# Fitting an antibody to ribosomal silencing factor RsfS

How can antibody loops cover a surface where greasy side chains lie beside acidic ones? Burying nonpolar groups is generally favorable, but a buried charge needs a partner. This site on RsfS, from a Clostridiales bacterium, mixes both kinds across helices, strands and loops.

Target sequence: MNEAISRGYNDNEQYAKLPSLSGTSPQELAEALRDILDQKKGRDIRVLFVADKTPIADYFVLCTGTSTTQIKGLTDELEYRTGLRGLPPLVIEGRGNGSWVLLDFGSVIVHIFSQQAREFYNLDKLYGPAEAENITETDTKAEETK

Starting antibody Fv: VH: QVQLQQSGPGLVKPSGTLSLTCAVSGASITDIHEWSWVRQSPGRGLEWIGGIMIGGITNYSPSLKSRVTMSVDQPKNQFSLHLTSVTAADTAVYYCARVDDYALYWGQGTLVTVSS VL: DIQLTQSPSSLSVSVGDRVTITCRASQAISKFLAWYQQKPGKAPKLLLYAVSTLESGVPSRFSGSGSGTDFTLTISSLQPEDFATYYCQHGGLETFFGGGTKVEIK

In silico complex, binder last:
């Protein structure tokens, strides 16, 4: 008999005893989300403070998935573990996309990208330290085709 | 100030392809990470068609996904919409838009009529 | 899919009236909610984004509020130029619009 080894039973004992996420600071929430992604082997995980750059959130958490299967797994794990801790995502978008999934936790937005989407979209540069607002690197280098 | 100028035919025959282009001025198209198309008709109101991020990552409305293609032409500083197999139900004013903070800054609109 | 239901679909009001327009989402959404004003023959114009952030150049008589599923656009004292149709929008990776609210002169 394989009682206790089911994910639901073991996870309830392990994760349900952790502090609720619903009352945590935006920074504490962002770090908890980062920890979940790291434990699930997400790559290139970054926590960016963005409250001084956009009214949309206080933090972005960026993560790269190595496959469509992993991107789905990362998404499902975030939803599952945050739900057990009292703060399921408000919205998940792009689940069937395979390239980019957005999870909105209120004060924190998680972006999970394929490697190609991560490199091209470059949210790290747009919202990272020393980033210019909404006007990107290309404006200063590309004096266009003329 | 970023400005959007739409172009393309205002009349398309049924079963044909609707093709519109939005030229961006006042900034490089790569300065903004997402561009969008929306249409408006009396029967459907405002309907999001899809969005394209710089580098070609697209997200299309599920109801139109099988007929829609969007692209960015960086050298020309413009982005485009193609909608295939059009019918009279596709008659609408089509808008291109810049996306910023999940909100839209709209072009002038182009009425496209699908008529035989 | 998220559906946005605006109410009322139209209203007749006078200059100086306080106008309230609601937008209800079919499920809880975050602060990716914007409001637009559209006049006949013109493109929609952004009024507010992130629920309550006023776009540059928009008069302070416009305000927004709400969370979860219920959101509100308020015009504190209607002016003659405010007769228009108003739309709410939720924008994440996919974008959804409300059906519009036409504000007409009484």
């Amino acid at each position: 008999m394989n009682e206790a080894i089911s994910r639901g039973y073991n996870d309830n004992e392990q994760y349900a005893k952790l502090p609720s996420l619903s009352g945590t600071s935006p920074q504490e929430l962002a770090e908890a989300l980062r920890d979940i992604l790291d434990q699930k082997k997400g790559r290139d995980i970054r926590v960016l403070f963005v409250a001084d750059k956009t009214p949309i959130a206080d933090y972005f958490v960026l993560c790269t998935g190595t496959s469509t299967t992993q991107i789905k797994g990362l998404t499902d794990e975030l939803e599952y573990r945050t739900g057990l801790r009292g703060l399921p995502p408000l919205v998940i978008e792009g689940r069937g996309n395979g390239s980019w999934v957005l999870l909105d936790f209120g004060s924190v937005i998680v972006h999970i990208f394929s490697q190609q989407a991560r490199e091209f979209y470059n949210l790290d540069k747009l919202y990272g330290p020393a980033e210019a607002e909404n006007i990107t690197e290309t404006d200063t280098k590309a004096e266009e085709t003329k | 100030q970023v400005q959007l100028q739409q172009s393309g035919p205002g009349l398309v025959k049924p079963s044909g392809t609707l093709s519109l282009t939005c030229a961006v001025s006042g900034a490089s198209i790569t300065d903004i990470h997402e561009w969008s198309w929306v249409r408006q008709s009396p029967g459907r109101g405002l309907e999001w068609i899809g969005g394209i991020m710089i580098g070609g990552i697209t997200n299309y409305s599920p109801s139109l996904k099988s007929r829609v293609t969007m692209s960015v032409d960086q050298p020309k500083n413009q982005f485009s919409l193609h909608l295939t197999s059009v019918t009279a139900a596709d008659t609408a004013v089509y808008y291109c838009a810049r996306v910023d903070d999940y909100a839209l800054y709209w072009g002038q609109g182009t009425l496209v009529t699908v008529s035989s | 899919d998220i559906q946005l239901t605006q109410s009322p679909s139209s209203l007749s009001v006078s200059v100086g009236d306080r106008v309230t327009i609601t937008c209800r989402a079919s499920q809880a959404i975050s602060k990716f909610l914007a409001w637009y004003q559209q006049k006949p023959g013109k493109a929609p114009k952004l009024l507010l984004y992130a629920v309550s952030t006023l776009e540059s150049g928009v008069p302070s008589r416009f305000s927004g509020s709400g969370s979860g599923t219920d959101f509100t656009l308020t015009i504190s004292s209607l002016q003659p130029e405010d007769f228009a149709t108003y739309y709410c929008q939720h924008g994440g990776l996919e974008t959804f619009f409300g059906g519009g609210t036409k504000v007409e002169i009484k």

Every structure and binding effect here is a computer prediction, not a measurement. Numbering runs sequentially along each chain. Antibody residues are marked VH or VL, and all others belong to the target. Each design is compared with the parent sequence, the best one so far.

## 1. VH 54 and VL 32

What follows from mutating VH Ile54 to Tyr and VL Phe32 to Leu?

The design ranks better and becomes the parent sequence. In CDR-H2, VH Tyr54 packs against Phe120, which isoleucine only grazes, plausibly because the ring reaches farther. In CDR-L1, the smaller VL Leu32 keeps Ile56 but gives up Leu102 and Ile109. The pose shifts: VH Tyr102 gains a hydrogen bond to His111, while VL Lys31 loses its bonds to the target backbone. Neither mutation can be credited alone.

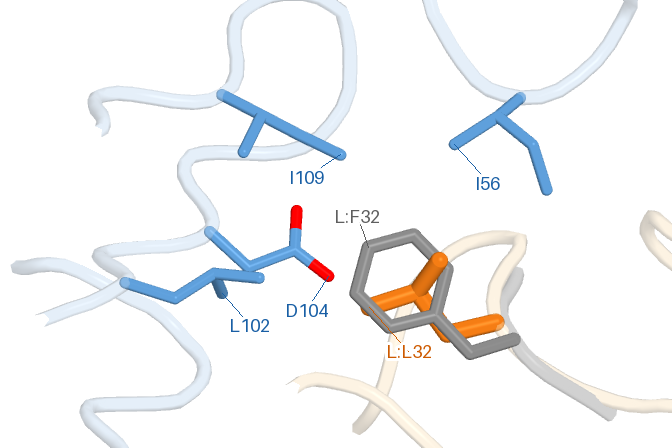
VL Phe32 to Leu near Ile56, Leu102, Asp104 and Ile109, with the old side chain gray, the new one orange and target residues blue. Only one of the repeated predictions is pictured each time, with dashes for its possible hydrogen bonds; the text follows the consensus of the predictions, so the two can differ.

## 2. VH 52 and VL 30

How does VH Ile52 to Phe fare together with VL Ser30 to Asp?

It scores far below the parent sequence, and no reliable pose emerges. VL Ser30 hydrogen-bonds to Asp104 in the parent, so aspartate would probably set two negative charges side by side. VH Ile52 has no stable target contact, leaving that mutation's share unknown.

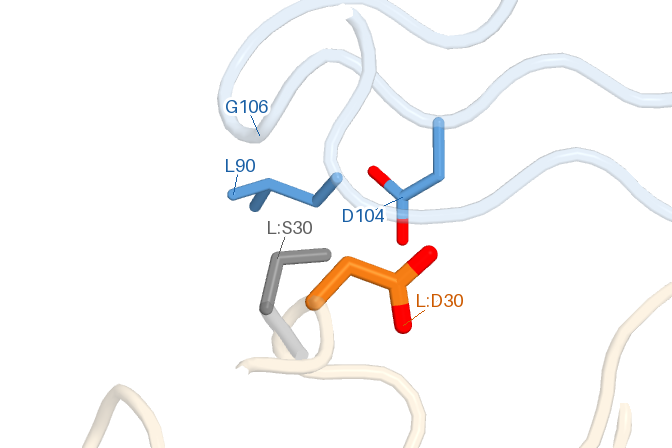
VL Ser30 to Asp, overlaid on the parent's pose near Leu90, Asp104 and Gly106.

## 3. VH 54, VL 93 and VL 94

What if VH Tyr54 to Ile accompanies VL Leu93 to Met and VL Glu94 to Thr?

This design is far inferior by the score and cannot be placed with confidence. It removes the ring that rests on Phe120 and alters two CDR-L3 residues whose backbones bond to target Glu93. VL Leu93 also packs against Trp100, Val101 and Leu102, where flexible methionine may fit less well.

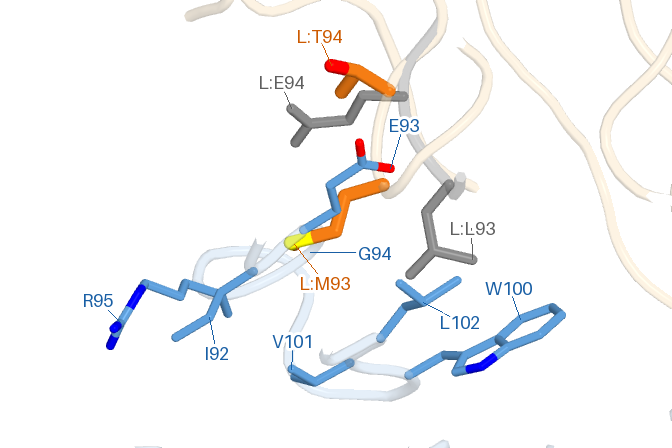
VL Leu93 to Met and VL Glu94 to Thr, superimposed on the parent's pose near target Glu93, Trp100 and Leu102.

## 4. VH 57 and VL 30

Where does pairing VH Ile57 to Leu with VL Ser30 to Asp lead?

The pair ranks far worse, with no dependable pose. Leucine branches differently and might disturb the packing of VH Ile57 on Ala117 and Tyr121. The mutation shared with design 2, however, points to the acid beside Asp104.

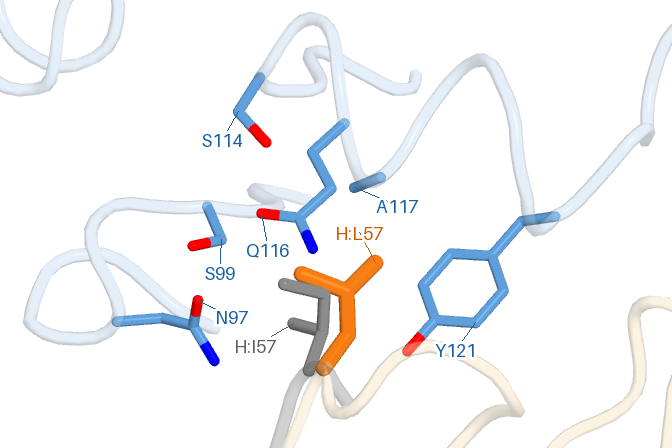
VH Ile57 to Leu, placed on the parent's pose near Gln116, Ala117 and Tyr121.

## 5. VH 54 and VH 101

What do VH Tyr54 to Phe and VH Asp101 to Pro do?

The modelled interaction gets weaker. In CDR-H3, VH Asp101 hydrogen-bonds to Thr54 and Tyr127, whereas proline has no polar side chain and merely brushes Tyr127. The pose shifts, and VH Phe54 loses steady contact with Phe120 despite keeping a ring. The missing aspartate bonds are a plausible cause, though not an isolated one.

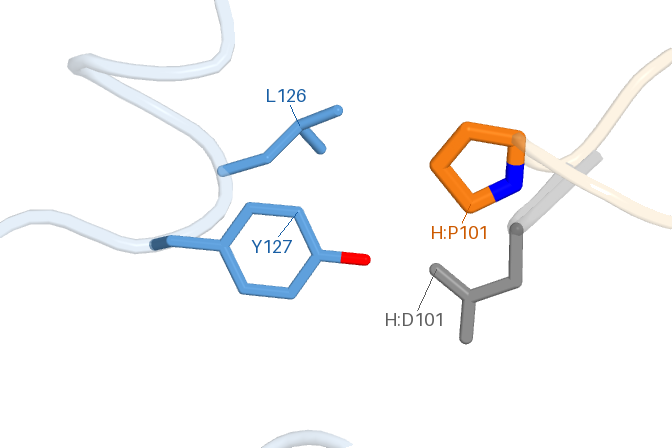
VH Asp101 to Pro near Leu126 and Tyr127, with the parent overlaid on the new pose.

## 6. VL 30

What is the effect of VL Ser30 to Glu alone?

The design scores far below the parent sequence and has no trustworthy pose. One acid replacing the hydrogen-bonding serine is enough. Repulsion from Asp104 is the likely reason, and would account for designs 2 and 4 as well.

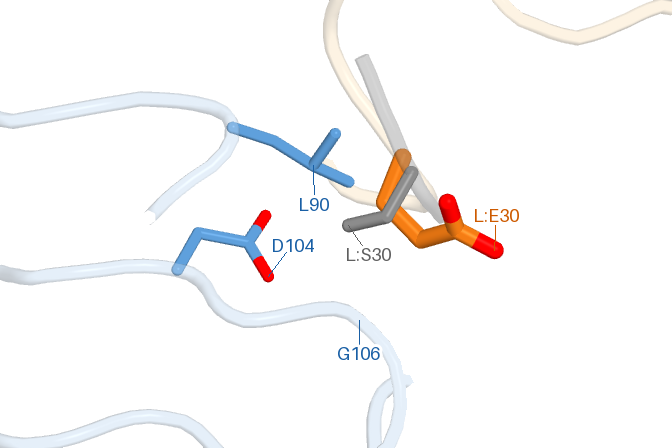
VL Ser30 to Glu near Leu90, Asp104 and Gly106.

## 7. VH 53 and VH 54

How do VH Met53 to Asp and VH Tyr54 to Met compare?

Together they are inferior by the score. VH Asp53 keeps Tyr121 but loses Trp100, and VH Met54 makes no lasting contact with Phe120. This aromatic patch probably suits a long nonpolar chain and a ring better than a short acid and a flexible chain.

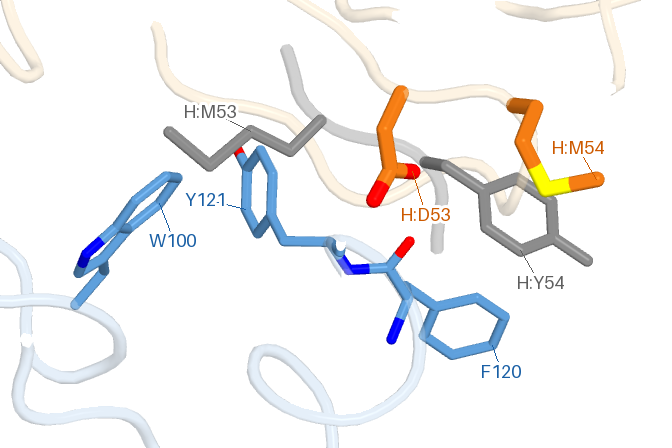
VH Met53 to Asp and VH Tyr54 to Met near Trp100, Phe120 and Tyr121.

## 8. VH 33, VL 30 and VL 33

What comes of VH His33 to Asn, VL Ser30 to Gly and VL Leu33 to Phe?

The modelled interaction gets much stronger, making this the parent sequence. In CDR-H1, VH His33 only skims Leu126, while the compact amide of VH Asn33 packs on Tyr121 and hydrogen-bonds to its backbone. VL Gly30 gives up the bond to Asp104, so that bond appears dispensable. VL residue 33 has no steady contact in either form, but nearby VL Lys31 gains a bond to the Pro55 backbone. The credit cannot be divided.

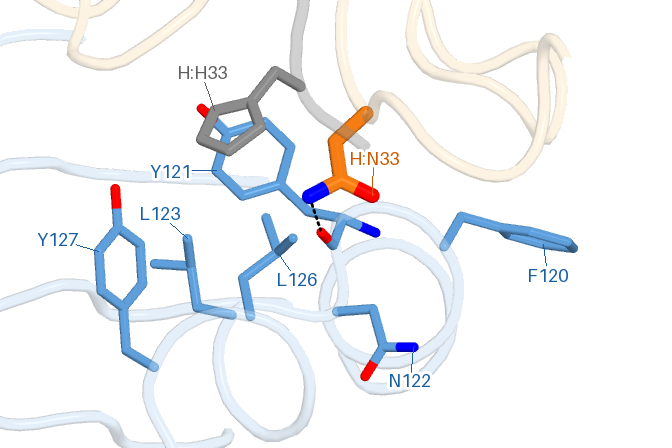
VH His33 to Asn near Phe120, Tyr121 and Leu126.

## 9. VL 96

What happens with VL Phe96 to Arg?

It ranks better and is carried forward. Neither side chain touches the target steadily, so direct contact does not explain the gain. CDR-L3 may settle differently: VL His90 trades its bond to target Glu93 for packing on Val91, while the VL Gly92 backbone gains a bond to that glutamate.

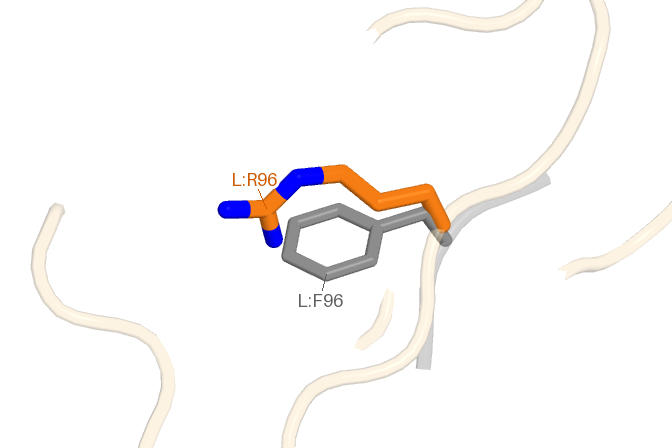
VL Phe96 to Arg, with no target residue near enough to show.

## 10. VL 93 and VL 95

How does VL Leu93 to Val fare alongside VL Thr95 to Phe?

The combination is superior by the score and becomes the parent sequence. The shorter VL Val93 loses Val101 but keeps its backbone bond to target Glu93 and its packing on Trp100 and Leu102. VL residue 95 has no steady contact before or after. The benefit may be indirect, since VH Met53 now reaches Phe120, VH Tyr102 reaches Trp100, and VH Asn59 bonds to Asn97, although some other contacts lapse.

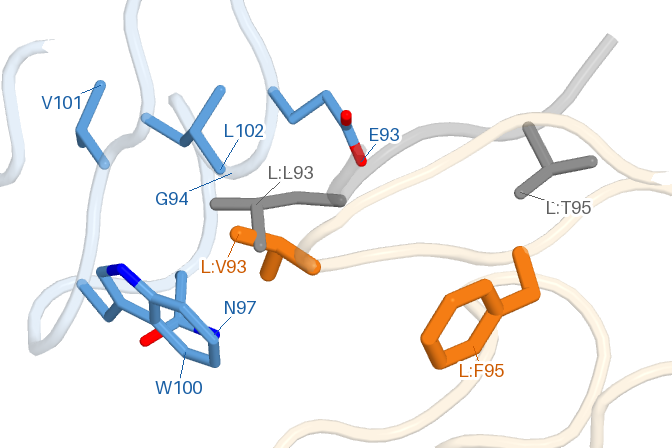
VL Leu93 to Val and VL Thr95 to Phe near target Glu93, Trp100 and Leu102.

## 11. VH 58, VL 30 and VL 93

What results from VH Thr58 to Leu, VL Gly30 to Leu and VL Val93 to His?

The design ranks far worse. VH Leu58 reaches Trp100, VL Leu30 packs on Leu90, Asp104 and Gly106, and VL His93 keeps valine's partners. Yet VH Met53 loses Trp100 and Phe120, and VH Ile57 loses Ala117. The added bulk may pry CDR-H2 from its seat, and leucine against Asp104 could cost that acid its water.

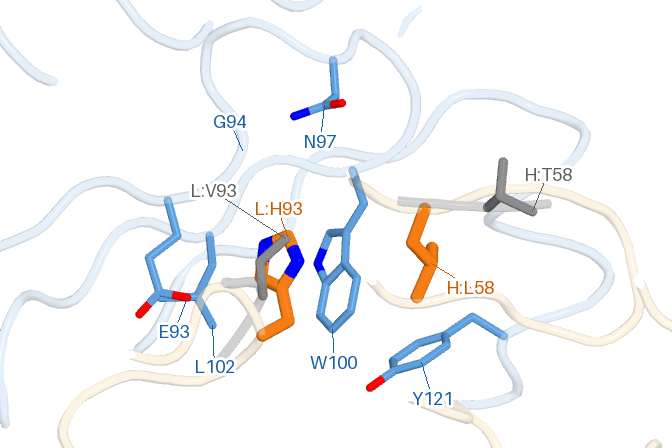
VL Val93 to His and VH Thr58 to Leu near target Glu93, Asn97 and Trp100.

## 12. VH 58

What about VH Thr58 to Asn?

It scores about level with the parent sequence, which stays. Threonine hardly touches Asn97, and asparagine has no steady partner, though VH Ile57 picks up Phe120. This peripheral position seems to accept either small polar residue.

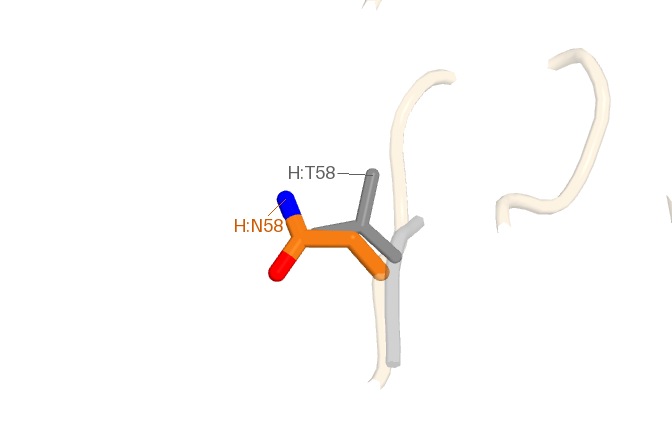
VH Thr58 to Asn, with no target residue within drawing range.

## 13. VL 31

How does the interface respond to VL Lys31 to Asn?

The modelled interaction gets much weaker, and the antibody takes a different pose. Lysine packs on Ile56 and hydrogen-bonds to the Pro55 backbone, while asparagine does neither. It is probably too short, and the loss of positive charge may matter too.

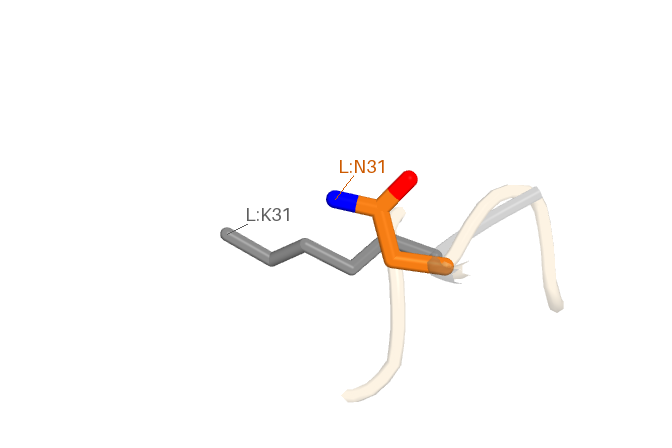
VL Lys31 to Asn, with the parent overlaid on the new pose and no target residue close enough to draw.

## 14. VH 57, VH 102 and VL 49

What is the net effect of VH Ile57 to Phe, VH Tyr102 to Arg and VL Tyr49 to His?

The ranking is essentially unchanged, and the parent sequence remains. VH Phe57 spreads from Ala117 onto Ser99, Gln116, Phe120 and Tyr121, and the framework residue VL His49 adds Ile56 to Pro55. VH Arg102 keeps Trp100 but loses Ile56 and His111, while VH Asn33 and VH Met53 shed some packing. Gains and losses may cancel.

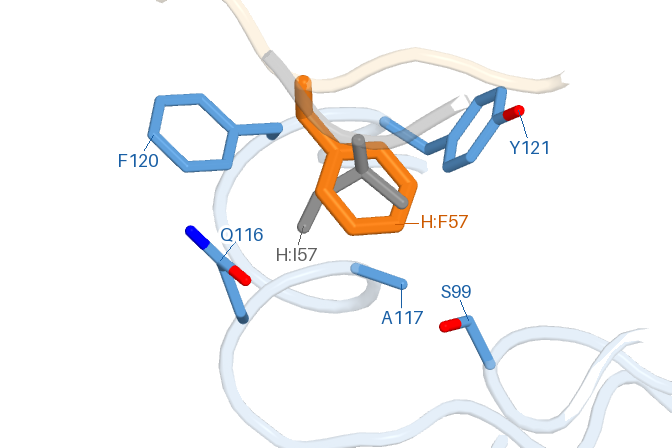
VH Ile57 to Phe near Ser99, Gln116, Ala117, Phe120 and Tyr121.

## 15. VH 102, VL 30 and VL 33

What do VH Tyr102 to Phe, VL Gly30 to Ser and VL Phe33 to Leu produce?

This design scores below the parent sequence. VH Phe102 keeps tyrosine's packing and adds Phe60, but has no hydroxyl to bond with His111. The VL reversions restore serine's bond to Asp104, while VL Lys31 loses the Pro55 bond it gained in design 8. Either lost bond could contribute.

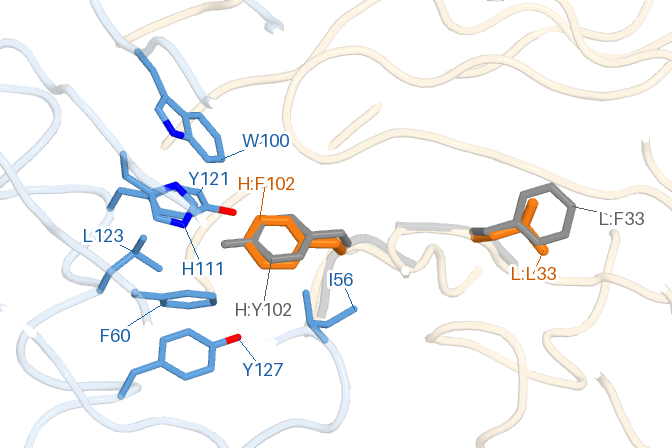
VH Tyr102 to Phe and VL Phe33 to Leu, with target residues including Ile56, Phe60, Trp100 and His111.

## 16. VL 32 and VL 92

How do VL Leu32 to Pro and VL Gly92 to Ser turn out?

They rank worse. VL Leu32 by now packs on Ile56, Leu102 and Ile109, and proline keeps only Ile56. VL Ser92 adds a side-chain bond to target Glu93 and touches Leu102, but VL Lys31 loses its Pro55 bond and VH Tyr102 loses packing on Trp100 and His111. Proline may distort CDR-L1, though the mutations are not tested separately.

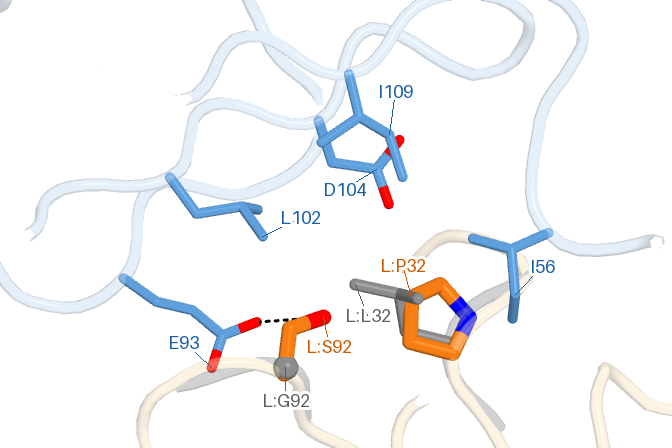
VL Leu32 to Pro and VL Gly92 to Ser near target Ile56, Glu93, Leu102 and Ile109.

## What the target asks of a binder

Design 10 is the best overall and ranks far better than the start, with a confidently predicted interface. It carries VH Asn33 and Tyr54, and VL Gly30, Leu32, Phe33, Val93, Phe95 and Arg96.

Final sequence: VH: QVQLQQSGPGLVKPSGTLSLTCAVSGASITDINEWSWVRQSPGRGLEWIGGIMYGGITNYSPSLKSRVTMSVDQPKNQFSLHLTSVTAADTAVYYCARVDDYALYWGQGTLVTVSS VL: DIQLTQSPSSLSVSVGDRVTITCRASQAIGKLFAWYQQKPGKAPKLLLYAVSTLESGVPSRFSGSGSGTDFTLTISSLQPEDFATYYCQHGGVEFRFGGGTKVEIK

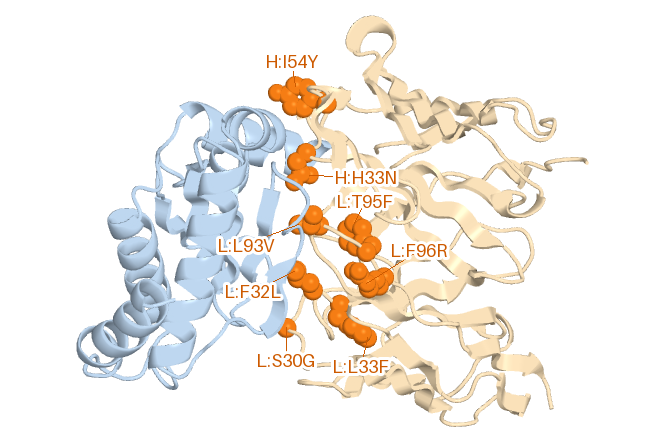
The final complex, with the target pale blue, the antibody pale orange and the side chains that differ from the start as orange spheres.

The predictions favor nonpolar and aromatic cover for Trp100, Ala117, Phe120 and Tyr121, supplied by VH Met53, Tyr54 and Ile57, with a small amide at VH 33. In CDR-H3 they favor side chains that can hydrogen-bond: VH Asp101 for Thr54 and Tyr127, and VH Tyr102 for His111.

In VL, they favor a long Lys31 reaching Pro55 and Ile56, leucine at 32 against Ile56, Leu102 and Ile109, and a compact Val93 in a loop whose backbone holds target Glu93. VL Arg96 helps without steady contact.

The clearest things to avoid are an acid at VL 30, beside Asp104, and shortening VL Lys31 to asparagine. Evidence from combined mutations also counts against proline at VH 101 or VL 32, an acid at VH 53, and added bulk that wins local contacts while loosening CDR-H2.